Q: What chemical problem does FlgC, a flagellar basal-body rod protein from Pseudomonadota, pose for a binder?

A: The site is largely helical and mixes hydrophobic and aromatic side chains with charges of both signs. A binder has to cover the greasy patches without burying a charge that has no partner. All structures and changes in binding discussed here are computed, not measured.

Q: The target sequence is: MQLSTNMSIQDVIAFGLKHEKARVEAASYNIAIANVALPHKDASSVLQVKTHPNFLNDIKNNVYLDNVANFKTRSAYEPNHPLADSKGMVFYPEINTATEMATLVSASRAYDANIRIFNSIKDMTAKAYEIGK

The starting design, a 66-residue minibinder with two helices, is: DDDDDDDDIVKRILKLLKKLLKKIKKVVKKLEESGDSSDEIIAELRKISKKLFDKMFDSLEDKISS

Co-folded model of the target and the binder:
């Protein structure tokens, strides 16, 4: 069983905070690149949040942004575009901006809730250490 | 409702998204003129995004913790 009760409450909250920040950035980036032309249909530009397979060993490095493998693209006929192929086609990431916007809002609110808790716990821990030194 | 939602995290993040869109437009326009590789364009866009969001998150975390 990989579930462990050895993680501190601070570790759980820090993981949640990092996860929601990554979700906010990934969603914002994906919305922003929705209309950025790709060099070819196979170029990877869409981001997703990933977790490290060995979550419990390194909480600082357990969440990161990576490119989506096998993402879909859409094409448009724009023969004068600098990135147009020999048939005049330009490729764009196929991004559902409504879904990304929903993720952006949800992650933003979760971040706000977590940052308030995280900073309160961090401040209390720092003060306790200072007192006990 | 408050007239000025300075503390609304969603509004702050949407404002940052708008700024990111403007910066991305400028970078794409410059690189289309040069004909540079789209991998370089994507790398630069990711760098811009990371810088903007890291700066905002660091500011929010410092402000609340102080």

Each trial makes substitutions in the binder and is compared with the baseline, the best design so far. Trial 1 is I9R, in the first helix, where isoleucine rests against target Y111 and D112. What happens?

A: It is predicted to be harmless, but brings no gain and is not kept. Arginine forms a salt bridge with target D112 and leaves Y111, so the new charge pair may just offset the lost packing.

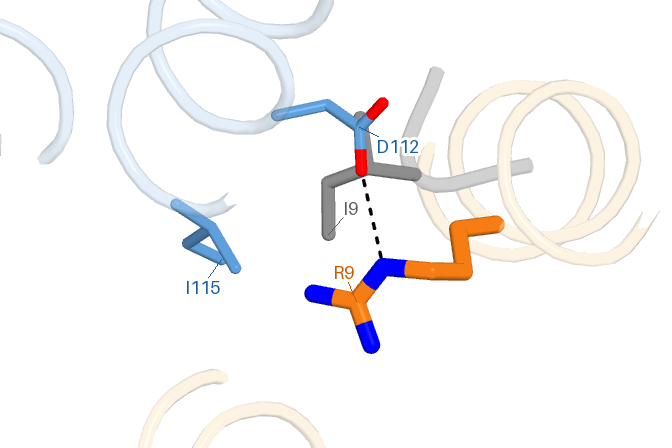
I9R near target D112 and I115, with the old side chain gray, the new one orange and target residues blue, as in all close-ups. These views use one predicted model apiece and draw its polar contacts as dashes; some don't hold up in repeat predictions, and the text doesn't count them.

Q: Trial 2 is I9S+I13A+E32Q, all in the first helix. I9 touches target Y111 and D112, I13 touches target V24, L104 and S108, and E32 touches target P82. How does it fare?

A: It ranks worse, with no reliable binding pose. Shrinking both isoleucines probably removes useful hydrophobic surface, though no single substitution can be blamed.

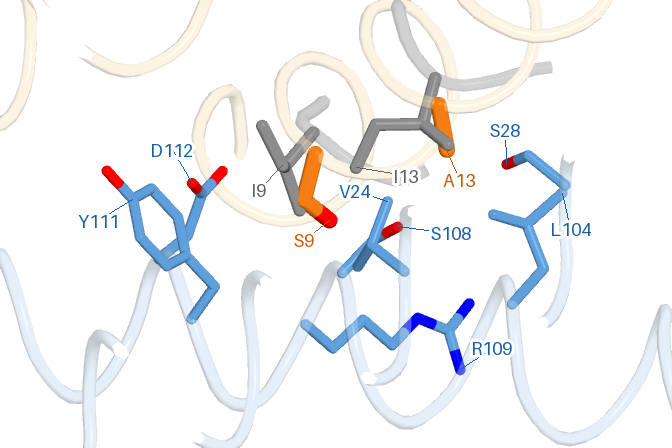
I9S and I13A with target V24, L104, S108, Y111 and D112.

Q: Trial 3 is I13L alone, at that same contact with target V24, L104 and S108. What is the prediction?

A: Weaker binding is predicted, again with an uncertain pose. Leucine has the same size as isoleucine but branches farther from the backbone, which suggests that shape matters here.

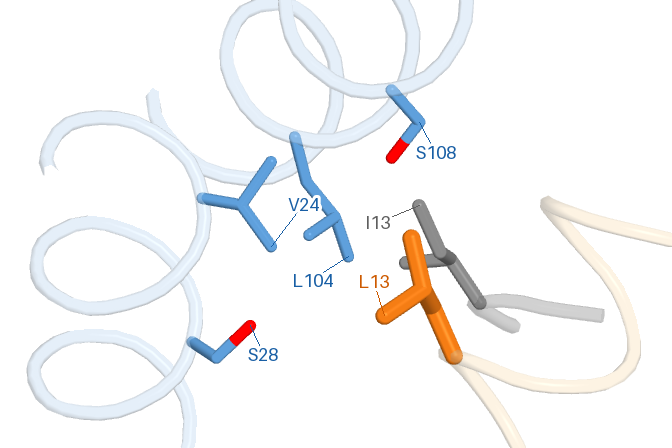
I13L among target V24, S28, L104 and S108.

Q: Trial 4 is D7E+L21V+S66N. Binder L21, in the first helix, lies against target A32, while D7 and S66, near the chain ends, have no consistent contacts. What follows?

A: The set is expected to help and becomes the baseline. Valine still meets target A32, N66 grazes target K122, and E7 stays free. Binder D8 also gains a salt bridge with target R109. A smaller side chain may seat the helix better, but the credit cannot be divided.

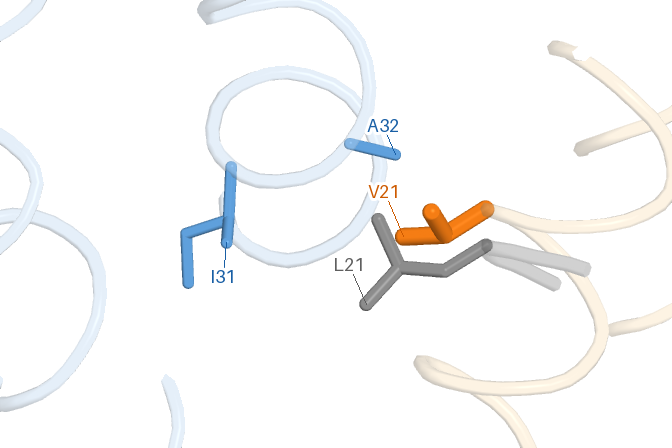
L21V beside target I31 and A32.

Q: Trial 5 is V28I+S37L+E61Y. V28 touches target V36, and loop residue S37 has no regular partner. E61, in the second helix, pairs with target K21, hydrogen-bonds to Y111 and touches I115. What is the result?

A: It ranks far worse, and the binder cannot be placed with confidence. Tyrosine cannot replace the charge pairing with target K21, a plausible cause, although the other substitutions may contribute.

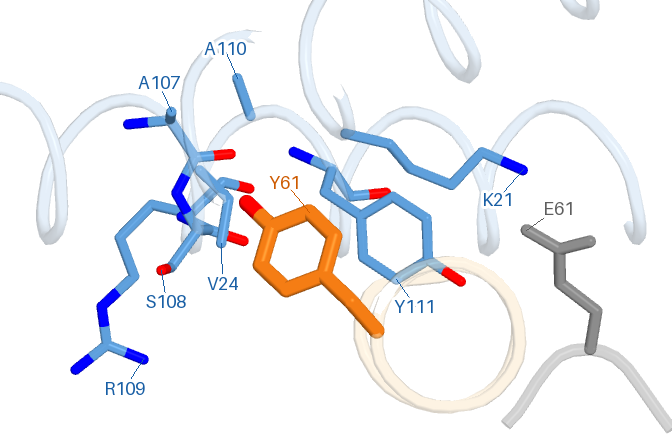
E61Y in an overlay with target K21, V24 and Y111.

Q: Trial 6 is L14M, where the first helix meets target M101. Does it matter?

A: The design ranks about the same, so leucine stays. Methionine keeps the contact with target M101, and either hydrophobic side chain seems adequate.

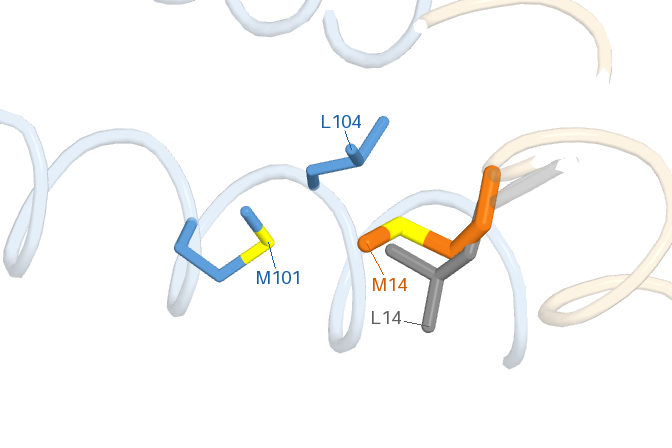
L14M next to target M101 and L104.

Q: Trial 7 is S65M, in the binder's tail, where serine makes a backbone hydrogen bond to target K122. What is expected?

A: This variant is predicted to bind more tightly and is carried forward. Methionine lies against target L17 and F118. Its long, flexible side chain probably covers a hydrophobic patch that serine cannot reach.

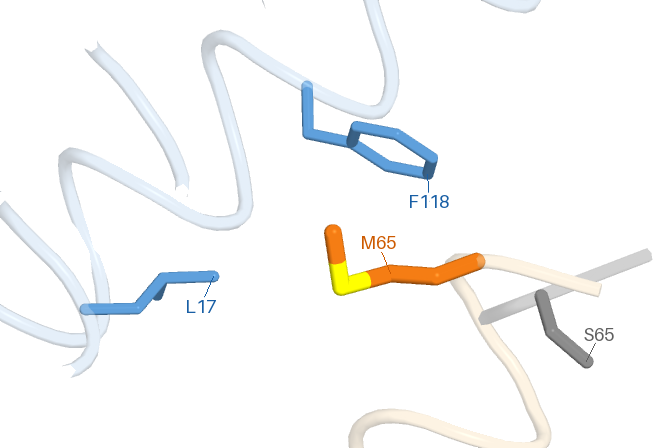
S65M in an overlay with target L17 and F118.

Q: Trial 8 is F57H. This phenylalanine in the second helix contacts target K21, V24 and Y111. How does histidine compare?

A: It is predicted to be very harmful. Histidine touches target L17 and K21 and hydrogen-bonds to Y111, while binder D54 pairs with target K21. However, binder E61 loses both its salt bridge and its hydrogen bond. A smaller, polar ring apparently covers this spot poorly and disturbs its neighbours.

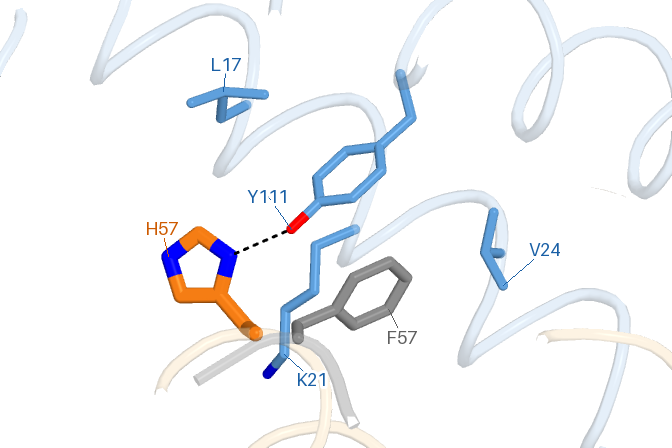
F57H with target L17, K21, V24 and Y111.

Q: Trial 9 is S38P, in the loop between the binder's helices, where serine touches target P39. What does it do?

A: It is expected to hurt, and serine stays. Proline still meets target P39, but binder K50 loses its backbone hydrogen bond to target E25, and binder F53 leaves target S28. A stiffer loop may shift the second helix.

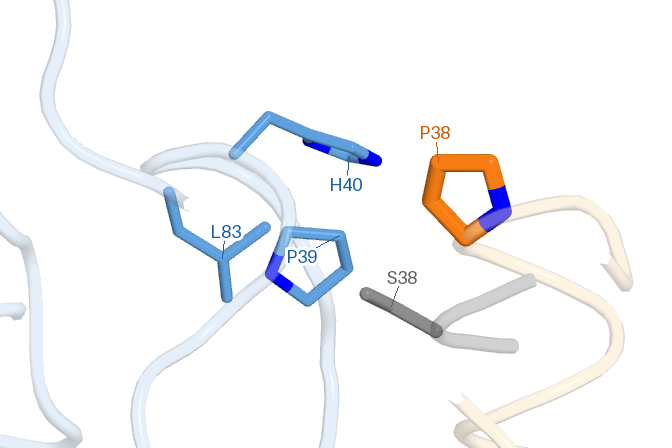
S38P near target P39, H40 and L83.

Q: Trial 10 is I41V+L45V+K50R, all in the second helix. I41 has no steady partner, L45 rests on target Y29, and K50 makes that backbone hydrogen bond to target E25. Where does it rank?

A: It ranks worse than the baseline. V41 brushes target V36, V45 stays on target Y29, and R50 forms a salt bridge with target E25, so the contacts do not explain the loss. The two valines might weaken the helix or the binder's own core, but neither is tested alone.

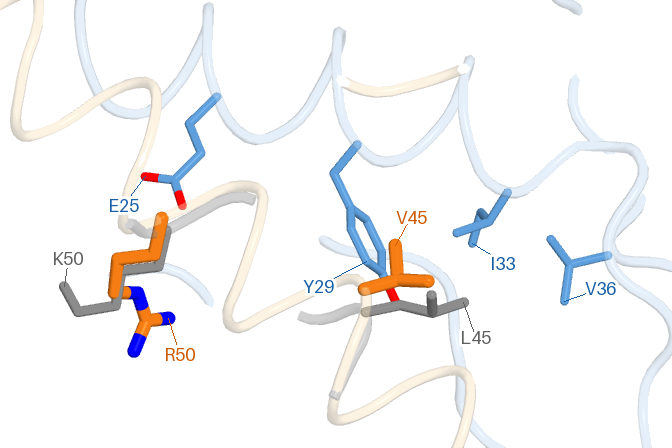
L45V and K50R with target E25, Y29, I33 and V36.

Q: Trial 11 is R46V. This arginine in the second helix lies across target Y29 and L47. What comes of a valine there?

A: The variant is predicted to bind far more weakly, and no dependable pose emerges. Arginine has a long hydrocarbon stem and a flat, charged tip that suit an aromatic neighbour. Valine is probably too short to span the same surface.

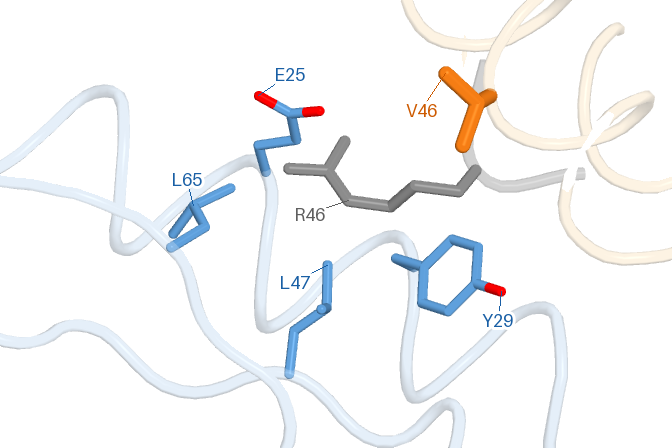
R46V in an overlay with target E25, Y29, L47 and L65.

Q: Trial 12 is L17M, midway along the first helix, where leucine contacts target S28 and I31. What is the outcome?

A: It is predicted to be helpful and becomes the baseline. Methionine keeps target S28 and trades I31 for V24 and L104. Binder I9 and V10 gain contacts, while binder I13, L14 and L20 lose some. An unbranched side chain may fit between the target's helices more easily and let the binder settle differently.

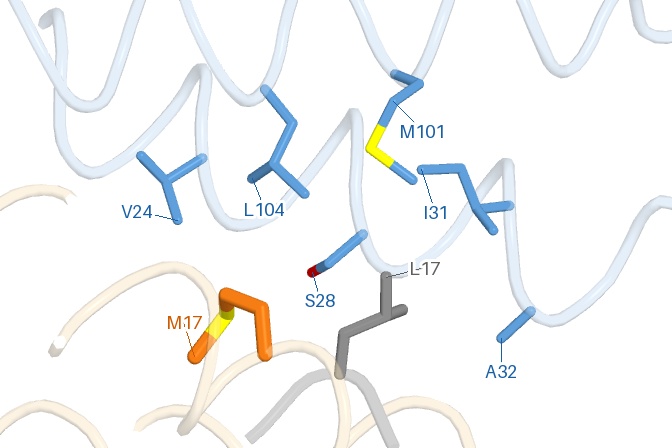
L17M among target V24, S28, I31, A32, M101 and L104.

Q: Trial 13 is R46Q. In the current baseline, the arginine lies on target Y29 and L47 and also forms a salt bridge with target E25. How does glutamine do?

A: It ranks far worse, with the pose unresolved. Glutamine is longer than valine and can hydrogen-bond, yet both lack arginine's reach and positive charge, which this position seems to need.

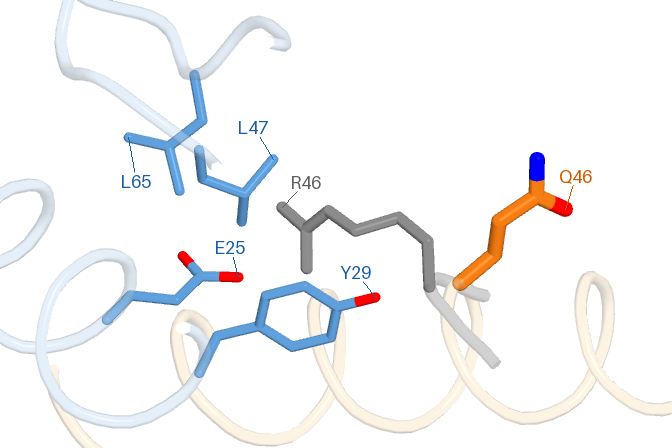
R46Q in an overlay with target E25, Y29, L47 and L65.

Q: Trial 14 applies I9R to this baseline, where the isoleucine touches target D112 and I115. What is predicted?

A: Little changes, and isoleucine is retained. Arginine keeps both contacts and adds a salt bridge with target D112, but it also comes close to target R116. Repulsion between the two arginines may cancel the attraction.

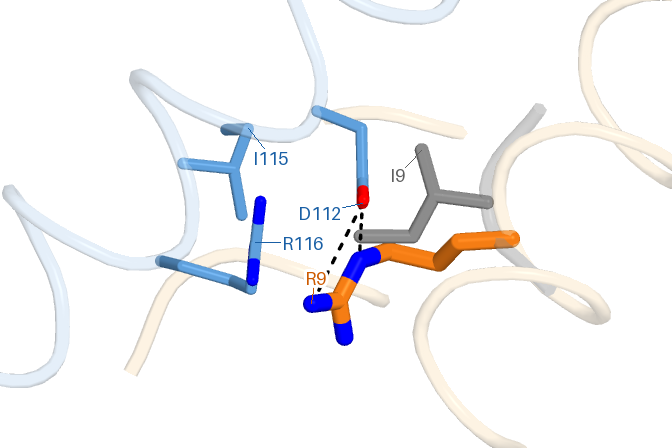
I9R with target D112, I115 and R116.

Q: Trial 15 is I9Q+V21A+R46M. I9 touches target D112 and I115, V21 touches target S28, I31 and A32, and R46 engages target E25, Y29 and L47. How does this combination fare?

A: It is expected to hurt badly, and its placement is uncertain. Methionine is long but uncharged, so the result fits the other losses at binder position 46. The reduced hydrophobic surface at positions 9 and 21 could also be responsible.

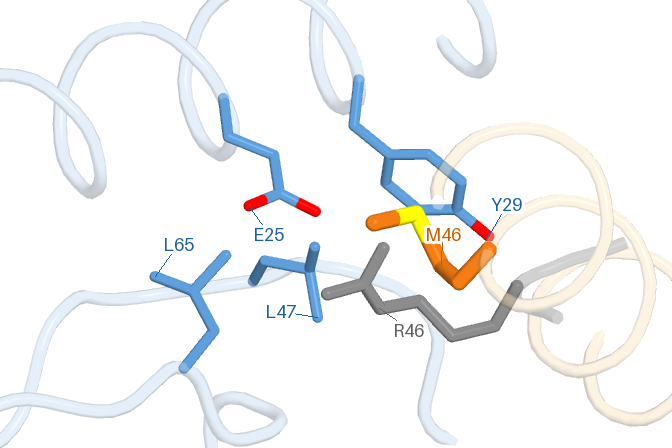
R46M in an overlay with target E25, Y29, L47 and L65.

Q: Trial 16 is D6P, in the acidic stretch before the first helix, where aspartate has no lasting contact with the target. What effect does it have?

A: The substitution is predicted to be harmless, with no advantage, and is not adopted. Proline also stays clear of the target, which probably explains the tolerance.

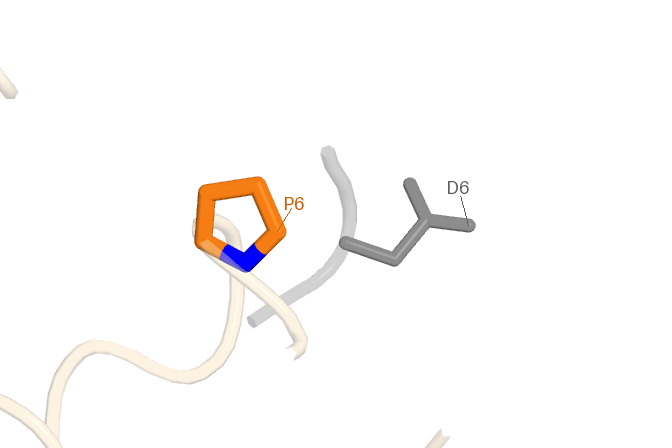
D6P in an overlay, with no target residue close enough to be drawn.

Q: Trial 17 is F53W, in the second helix, where phenylalanine rests against target K21 and E25. What does tryptophan bring?

A: Much weaker binding is predicted. Tryptophan contacts target V24, E25 and S28 and hydrogen-bonds to S28. Meanwhile binder I9, I13 and M17 lose their contacts with target I115, Y111 and V24, respectively. The larger ring may crowd the first helix out of position.

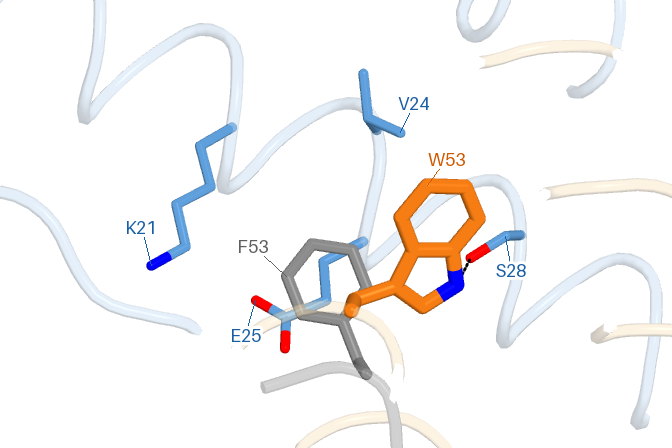
F53W with target K21, V24, E25 and S28.

Q: Trial 18 is I41L+E61K+I64P, all in the second helix. I41 has no regular partner, E61 engages target K21 and Y111, and I64 touches target I115 and makes a backbone hydrogen bond to N119. What happens?

A: It ranks far worse and yields no trustworthy pose. Lysine would put a positive charge beside target K21, and proline tends to break a helix. Either could explain the loss, but their effects are not separated.

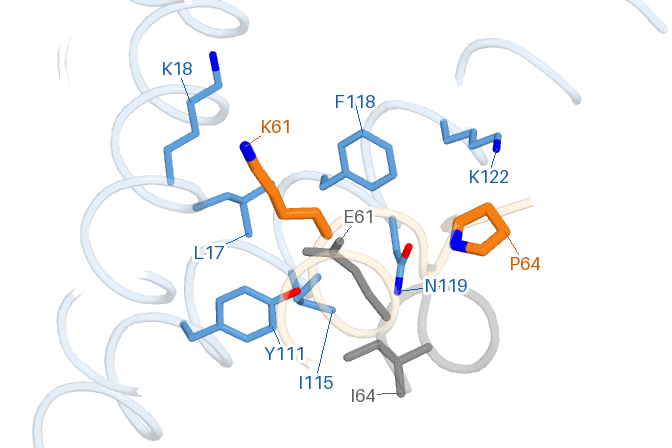
E61K and I64P in an overlay with target L17, Y111, I115, F118 and N119.

Q: Which design is best overall?

A: The one from trial 12, carrying D7E+L17M+L21V+S65M+S66N. It ranks far better than the start, and its interface is predicted with confidence. Its sequence is: DDDDDDEDIVKRILKLMKKLVKKIKKVVKKLEESGDSSDEIIAELRKISKKLFDKMFDSLEDKIMN

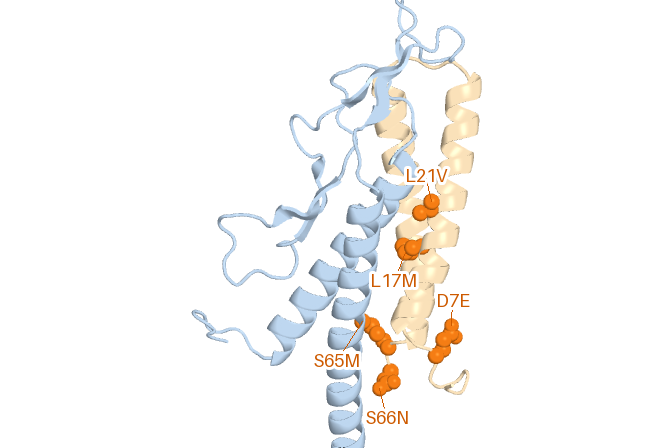
The final complex, with the target pale blue, the binder pale orange and the side chains that differ from the start as orange spheres.

Q: What does this target want from a binder?

A: The predictions favor a hydrophobic face on the first helix, with isoleucine at binder position 13 and methionine at 17, both near target V24. Valine at 21 suits target I31 and A32, though it arrives only as part of a set. Positions 9 and 14 tolerate some variation.

On the second helix, they favor R46 against target E25, Y29 and L47, phenylalanines at 53 and 57, and probably an acid at 61 for target K21 and Y111. In the tail, methionine at 65 covers the patch around target F118.

They argue against shorter, uncharged side chains at binder position 46, a bulkier ring at 53, a polar ring at 57 and proline at 38. A new salt bridge or hydrogen bond is not enough in itself, especially if the surrounding packing suffers.